The target is a bacterial DUF86 domain-containing protein. Its binding site is a largely helical surface that mixes nonpolar and charged side chains.

Target sequence: MIRPEFVHRKLQLIADDLGRLVRFKDETLESLTGDDVKLAAVERMLERIVMRAVDVNEHLVSELATGEERSSRLSYRDTFLMLADHGVYPKEFADRIANSAGLRNILVHDYNDVDRRIVHASIRICLQDYHRYLEHLAEFLQRSAGSSDRT

Starting design, a 69-residue minibinder: MDLKFVFDSLVILLKALIIAIIYTADEDDEELKEERKRKLESYTRIHEKYFGGKDPVIKSLIEEAKRLI

Computed backbone of the complex, before any changes:
């Protein structure tokens, strides 16, 4: 059974980090990388956003999966893709937002100047993708609650 | 479905929709600019009606959006 309090809490935390991240939408690469505190804050917000979304994805896949699916064998990318299979959002959106798995991999390893450029570009990309993720997820939960209404 | 569920979803939706206004505020299409202003007015009214205008995160996002558009 989908746990709406768990999902809403995770979505709320994503929304709060997006609200913080939006203040960096016009940050230049030079300005970002020239300030260690700012860079660390952006990295942490991006990582938290992706991992909280993965937590939601794993919960939904686990509750919506048939007996043939095994959640413990799913990559983070697979969890994003599988939500489209269950009608959470369109496949085109799933293909786009699944790229967040690659961003998370960069953020958890020591990274070079090329990776730093990717982190900088990810500010606007995550703002664009994750407000849509929140909209899709909130609407899906409302549809699921209406469908299984227990009045 | 209970009222907490409905209002928790609405808070999340409002935050997401206002964030979308903020990150697109520099787009120059006049039709989109007018649409963003109408949407922000609607989201402000929803925030007032259902939350008394008191959610601190939504309040901050509305103020930022107004400054940019």
């Amino acid at each position: 059974m989908i746990r709406p309090e768990f999902v809403h809490r995770k979505l709320q935390l994503i929304a709060d980090d997006l609200g913080r991240l939006v203040r960096f939408k016009d940050e230049t690469l030079e300005s970002l990388t020239g300030d260690d505190v700012k860079l660390a804050a952006v990295e942490r917000m991006l990582e938290r956003i992706v991992m909280r979304a993965v937590d939601v994805n794993e919960h939904l896949v686990s509750e919506l999966a048939t007996g043939e699916e095994r959640s413990s064998r799913l990559s983070y990318r697979d969890t994003f893709l599988m939500l489209a299979d269950h009608g959470v959002y369109p496949k085109e959106f799933a293909d786009r937002i699944a790229n967040s798995a690659g961003l998370r991999n960069i953020l958890v390893h020591d990274y070079n100047d090329v990776d730093r450029r990717i982190v900088h570009a990810s500010i606007r990309i995550c703002l664009q993708d994750y407000h849509r993720y929140l909209e899709h997820l909130a609407e899906f939960l409302q549809r699921s609650a209406g469908s299984s209404d227990r009045t | 479905m209970d009222l907490k569920f409905v209002f928790d979803s609405l808070v999340i939706l409002l935050k997401a929709l206002i964030i979308a206004i903020i990150y697109t505020a520099d787009e120059d299409d006049e039709e989109l600019k007018e649409e963003r202003k109408r949407k922000l007015e609607s989201y402000t009214r929803i925030h007032e009606k259902y939350f008394g205008g008191k959610d601190p995160v939504i309040k901050s996002l509305i103020e930022e959006a107004k400054r940019l558009i």

The site spans target residues from P4 to V22 and from R124 to D149, along with K25 and D26 in a loop. The binder meets it mainly through the first of three helices. All structures here are computed models of the complex, and all outcomes are predictions drawn from them, not measurements. Each round makes one swap in the incumbent, the best design so far, and is judged against it.

## Round 1: I19L

Problem: Binder I19, on helix 1, rests against target L18. Does its isomer leucine serve as well?

Solution: I19L ranks lower and is dropped. The model cannot place the variant reliably, so its contacts are unknown. Since both residues are equally large and nonpolar, isoleucine's branching pattern probably matters.

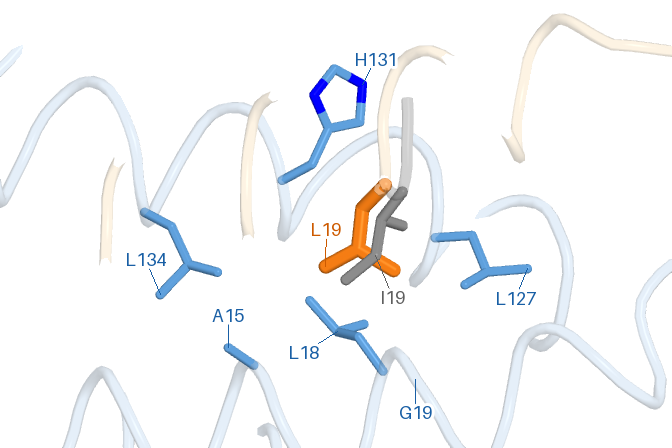
I19L near target L18, L127 and H131, with the old side chain gray, the new one orange and target residues blue. Dashes in these pictures mark polar contacts in a single prediction; the discussion ignores those that don't recur across predictions.

## Round 2: I12T

Problem: On helix 1, binder I12 touches target H8, L11, Q12 and L134. What follows from a swap to threonine?

Solution: It is predicted to weaken binding, so I12 stays. No dependable complex emerges. Threonine keeps the branching but is smaller and carries a hydroxyl, likely a poor match for two target leucines.

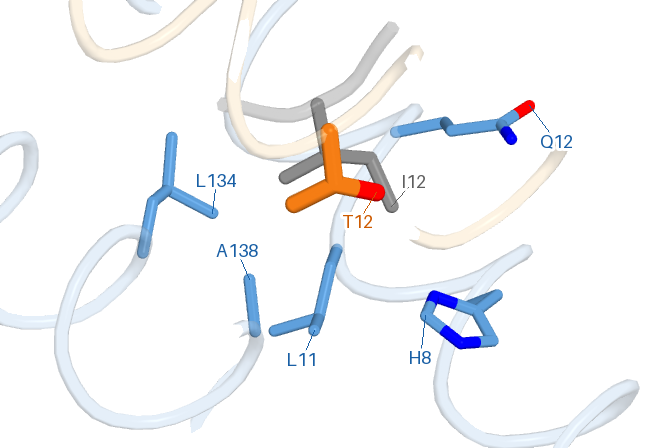
I12T among target H8, L11, Q12 and L134.

## Round 3: L68V

Problem: Binder L68, on helix 3, only grazes target K25. Does shortening it to valine matter?

Solution: The ranking hardly moves, and the incumbent stands. V68 has no lasting target contact, suggesting that the original touch contributes little.

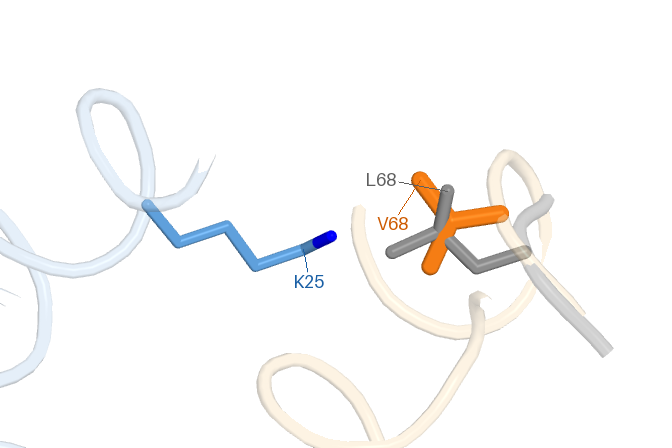
L68V beside target K25.

## Round 4: Y23F

Problem: Binder Y23, on helix 1, lies against target L127 and Q128. What happens when phenylalanine removes its hydroxyl?

Solution: The designs come out about level, and tyrosine remains. F23 keeps both contacts and also meets target R124, so the hydroxyl appears dispensable.

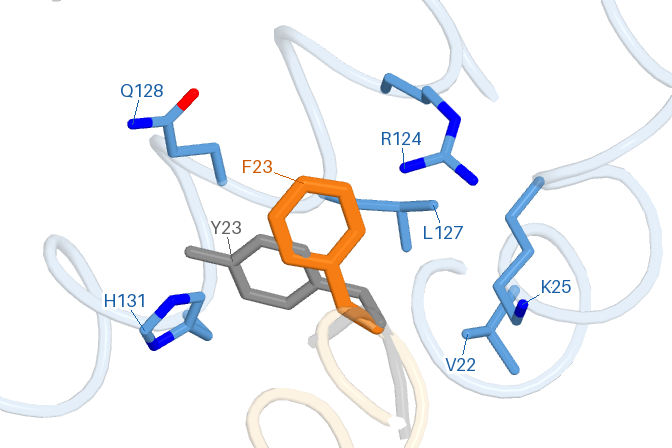
Y23F with target R124, L127 and Q128.

## Round 5: A16L

Problem: Binder A16, on helix 1, sits against target H131 and L134. How does leucine, with more nonpolar surface, fare?

Solution: A16L comes out far behind in the prediction and is discarded. Its placement is uncertain, but a likely explanation is that the helix approaches the target too closely to fit leucine.

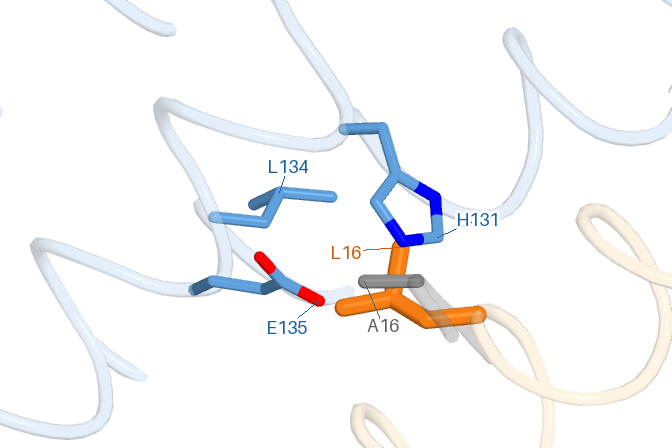
A16L facing target H131, L134 and E135.

## Round 6: A16M

Problem: Methionine is unbranched and flexible. Can it replace binder A16 against target H131 and L134?

Solution: This swap ranks far lower, and alanine stays. Again no trustworthy arrangement is found. Flexibility apparently cannot make up for the added volume.

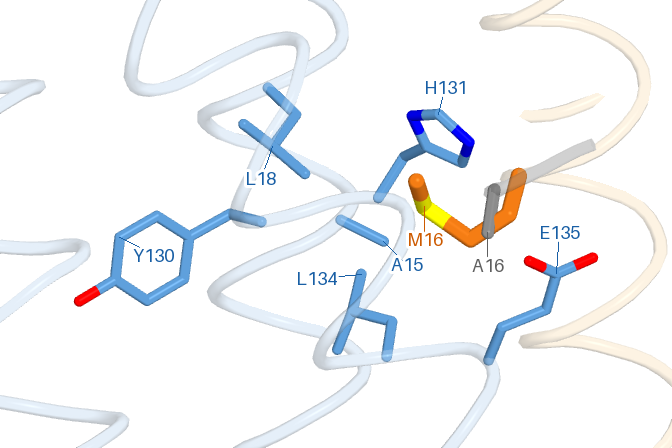
A16M near target L18, H131 and L134.

## Round 7: Y23K

Problem: Binder Y23 contacts target L127 and Q128. What does lysine do in its place?

Solution: Y23K is predicted to weaken binding greatly and is set aside. Its contacts cannot be assigned with confidence. Trading a broad ring for a positive charge may suit neither the nonpolar target L127 nor the nearby, positive R124.

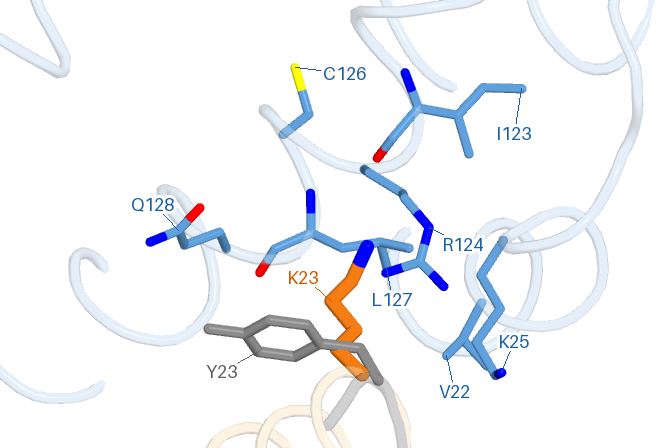
Y23K laid onto the earlier design's pose, with target K25, R124, L127 and Q128.

## Round 8: I12S

Problem: Suppose binder I12, which meets target H8, L11, Q12 and L134, becomes serine. How does the design rank?

Solution: It ranks far lower, leaving I12 in place. The model settles on no reliable binding mode. Serine retains even less nonpolar surface than threonine, which plausibly explains the larger setback.

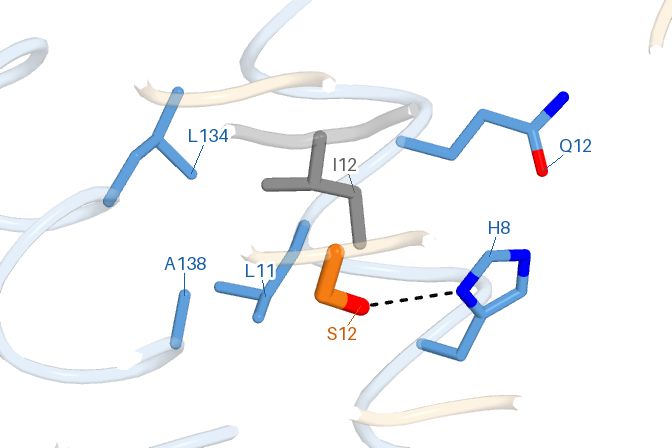
I12S with target H8, L11, Q12 and L134.

## Round 9: K15R

Problem: Binder K15, on helix 1, touches target A15 and forms a salt bridge with target D16. Is arginine interchangeable with it?

Solution: Arginine comes out behind in the prediction, so lysine stays. There is no credible complex to inspect. With charge conserved, the bulkier, flat end of arginine may be the difficulty.

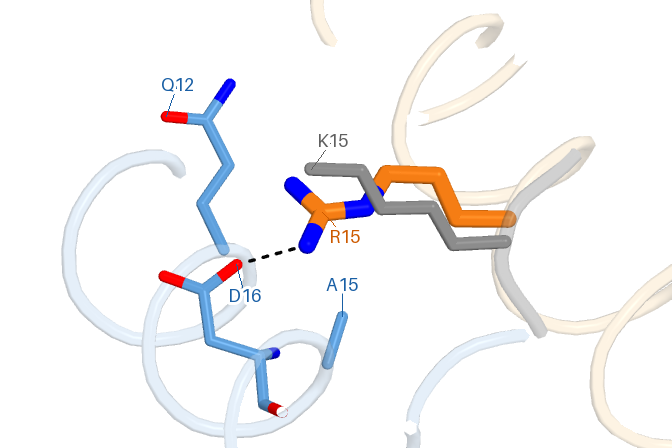
K15R beside target Q12, A15 and D16.

## Round 10: V57F

Problem: On helix 3, binder V57 just brushes target D16. What does the longer reach of phenylalanine bring?

Solution: Predicted binding is essentially unchanged, and valine is retained. F57 lies against target D16 and G19, but an aspartate and a glycine probably offer a nonpolar ring little reward.

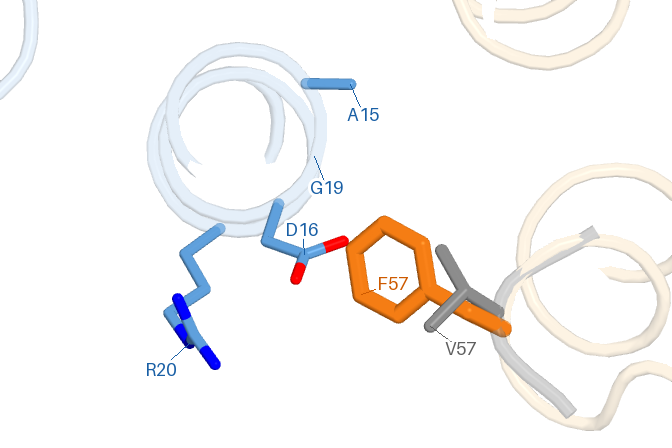
V57F near target D16 and G19.

## Round 11: S42F

Problem: Binder S42, on helix 2, has no consistent target contact. Does phenylalanine make a difference?

Solution: The variant ranks about the same and is not adopted. F42 does not engage the target either, which fits the neutral result.

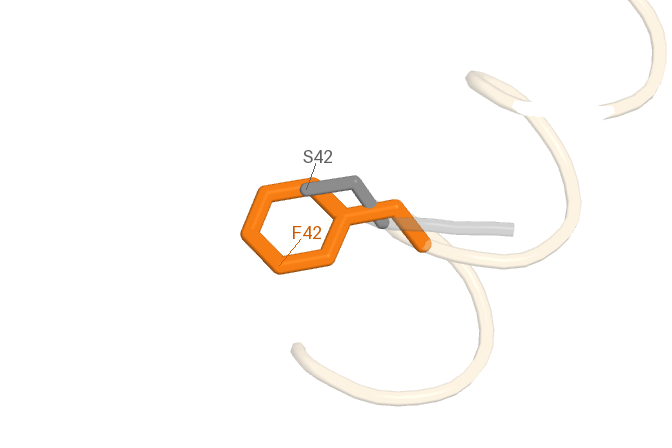
S42F, with no target residue close enough to draw.

## Round 12: A16G

Problem: Glycine removes the methyl group that binder A16 sets against target H131 and L134. What is the effect?

Solution: A16G ranks lower, and the incumbent holds. The bound arrangement is unresolved. Glycine gives up packing surface and tends to destabilize helices, and either could contribute. Together with the leucine and methionine results, this suggests a space suited to alanine.

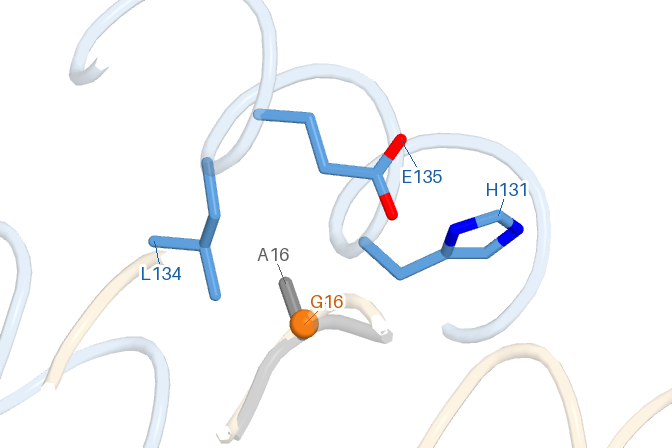
A16G opposite target H131, L134 and E135.

## Round 13: F5V

Problem: Binder F5, early in helix 1, contacts target P4, H8, L141, Q142 and A145. How does the smaller valine compare?

Solution: F5V comes out ahead in the prediction and becomes the incumbent. V5 keeps all those partners except Q142, which gains a hydrogen bond from the backbone of binder V6. Binder S9 adds a backbone hydrogen bond to target H8 and packing against A138, while binder I12 loses its contact with H8. Removing the ring may let the helix settle more snugly.

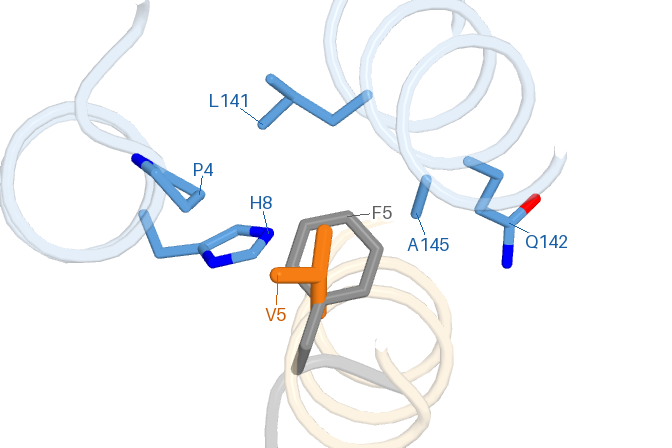
F5V among target P4, H8, L141, Q142 and A145.

## Round 14: E48K

Problem: Binder E48, on helix 2, makes no sustained contact with the target. What if lysine reverses its charge?

Solution: The prediction is much the same, so the incumbent still carries only F5V. K48 also finds no regular partner, and its charge seems to matter little here.

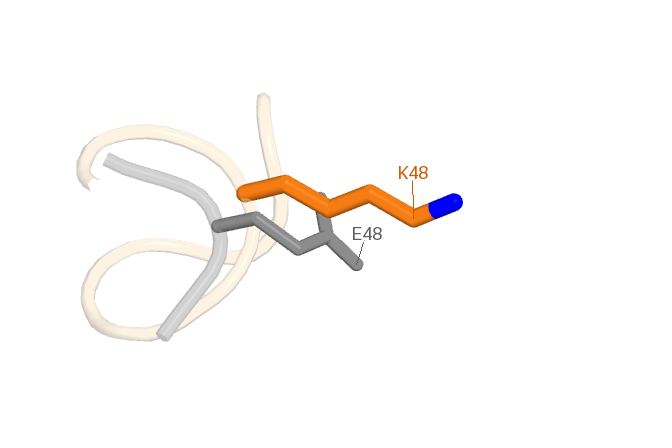
E48K, with no target residue near enough to show.

## Round 15: Y23L

Problem: In the incumbent, binder Y23 touches target R124, L127 and Q128. What happens with leucine?

Solution: Y23L is predicted to strengthen binding and is carried forward with F5V. L23 keeps L127 and Q128 but leaves R124. Binder I19 gains contact with target H131, and binder I22 with target K25. Given the phenylalanine and lysine results, the position seems to favor uncharged, nonpolar bulk, with a compact side chain perhaps helping its neighbors fit.

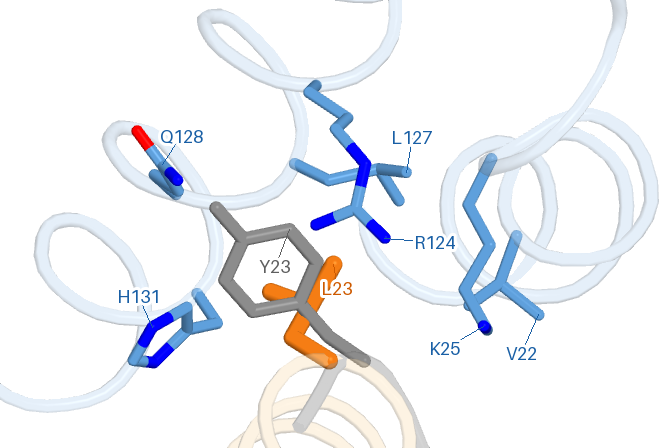
Y23L with target K25, R124, L127, Q128 and H131.

## Round 16: D8N

Problem: Binder D8, on helix 1, leans against target H8. Does neutral asparagine change the ranking?

Solution: The two rank about equally, and aspartate stays. N8 still touches target H8, and binder I12 regains its contact there. The negative charge appears unnecessary.

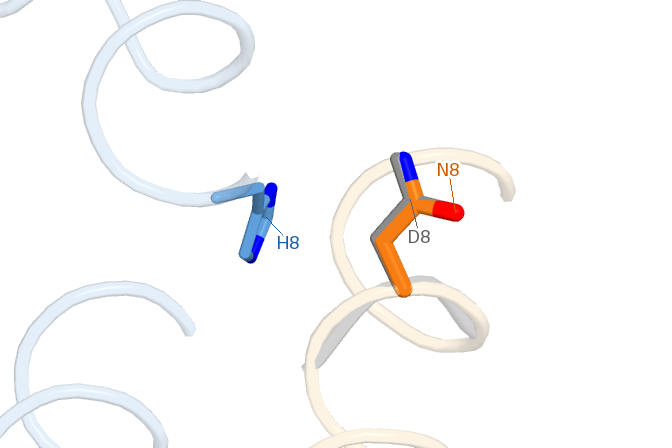
D8N beside target H8.

## Round 17: R36Q

Problem: Binder R36, on helix 2, has no persistent target contact. What comes of swapping it for glutamine?

Solution: R36Q ranks far higher and joins the incumbent. Q36 has no stable target partner either. Elsewhere, binder K39 gains a salt bridge with target E135, binder S9 gains a hydrogen bond to the backbone of target A138, and binder K15 loses its salt bridge with target D16. Removing a positive charge near K39 may help it reposition, but the contacts do not clearly explain so large a gain.

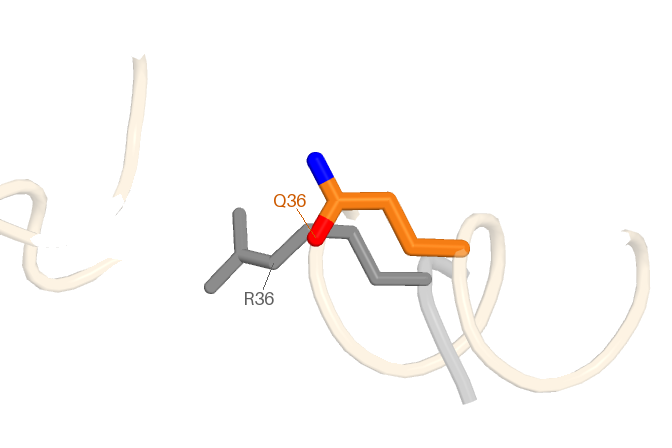
R36Q, with the old binder laid onto the new pose and no target residue close enough to draw.

## What this target wants

The best design combines F5V, Y23L and R36Q. It ranks far higher than the start, and its interface is modeled with confidence.

Final sequence: MDLKVVFDSLVILLKALIIAIILTADEDDEELKEEQKRKLESYTRIHEKYFGGKDPVIKSLIEEAKRLI

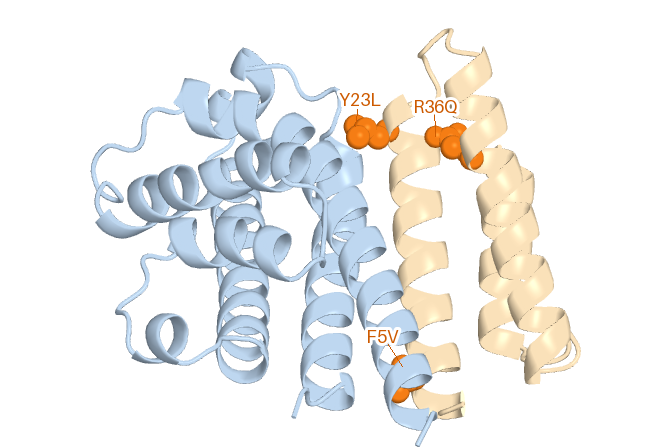
The final complex, with the target pale blue, the binder pale orange and the side chains changed by F5V, Y23L and R36Q as orange spheres.

The predictions favor an interface carried by helix 1, with nonpolar side chains of well-matched size. Valine suits binder position 5, against target P4, H8, L141 and A145. Isoleucine suits position 12, against target L11 and L134, and position 19, against target L18, V22 and H131. Position 16 favors alanine opposite target H131 and L134, and position 23 favors leucine against target L127 and Q128.

Polar contacts complete the modeled interface: binder S9 hydrogen bonds to target H8 and A138, binder K15 hydrogen bonds to target Q12, and binder K39 pairs with target E135. Glutamine is favored over arginine at binder position 36, apparently through an indirect effect.

The predictions argue against small polar residues at binder position 12, bulky residues or glycine at 16, and lysine at 23. Even the conservative swaps K15R and I19L are disfavored, while those tried at 8, 42, 48, 57 and 68 make little predicted difference.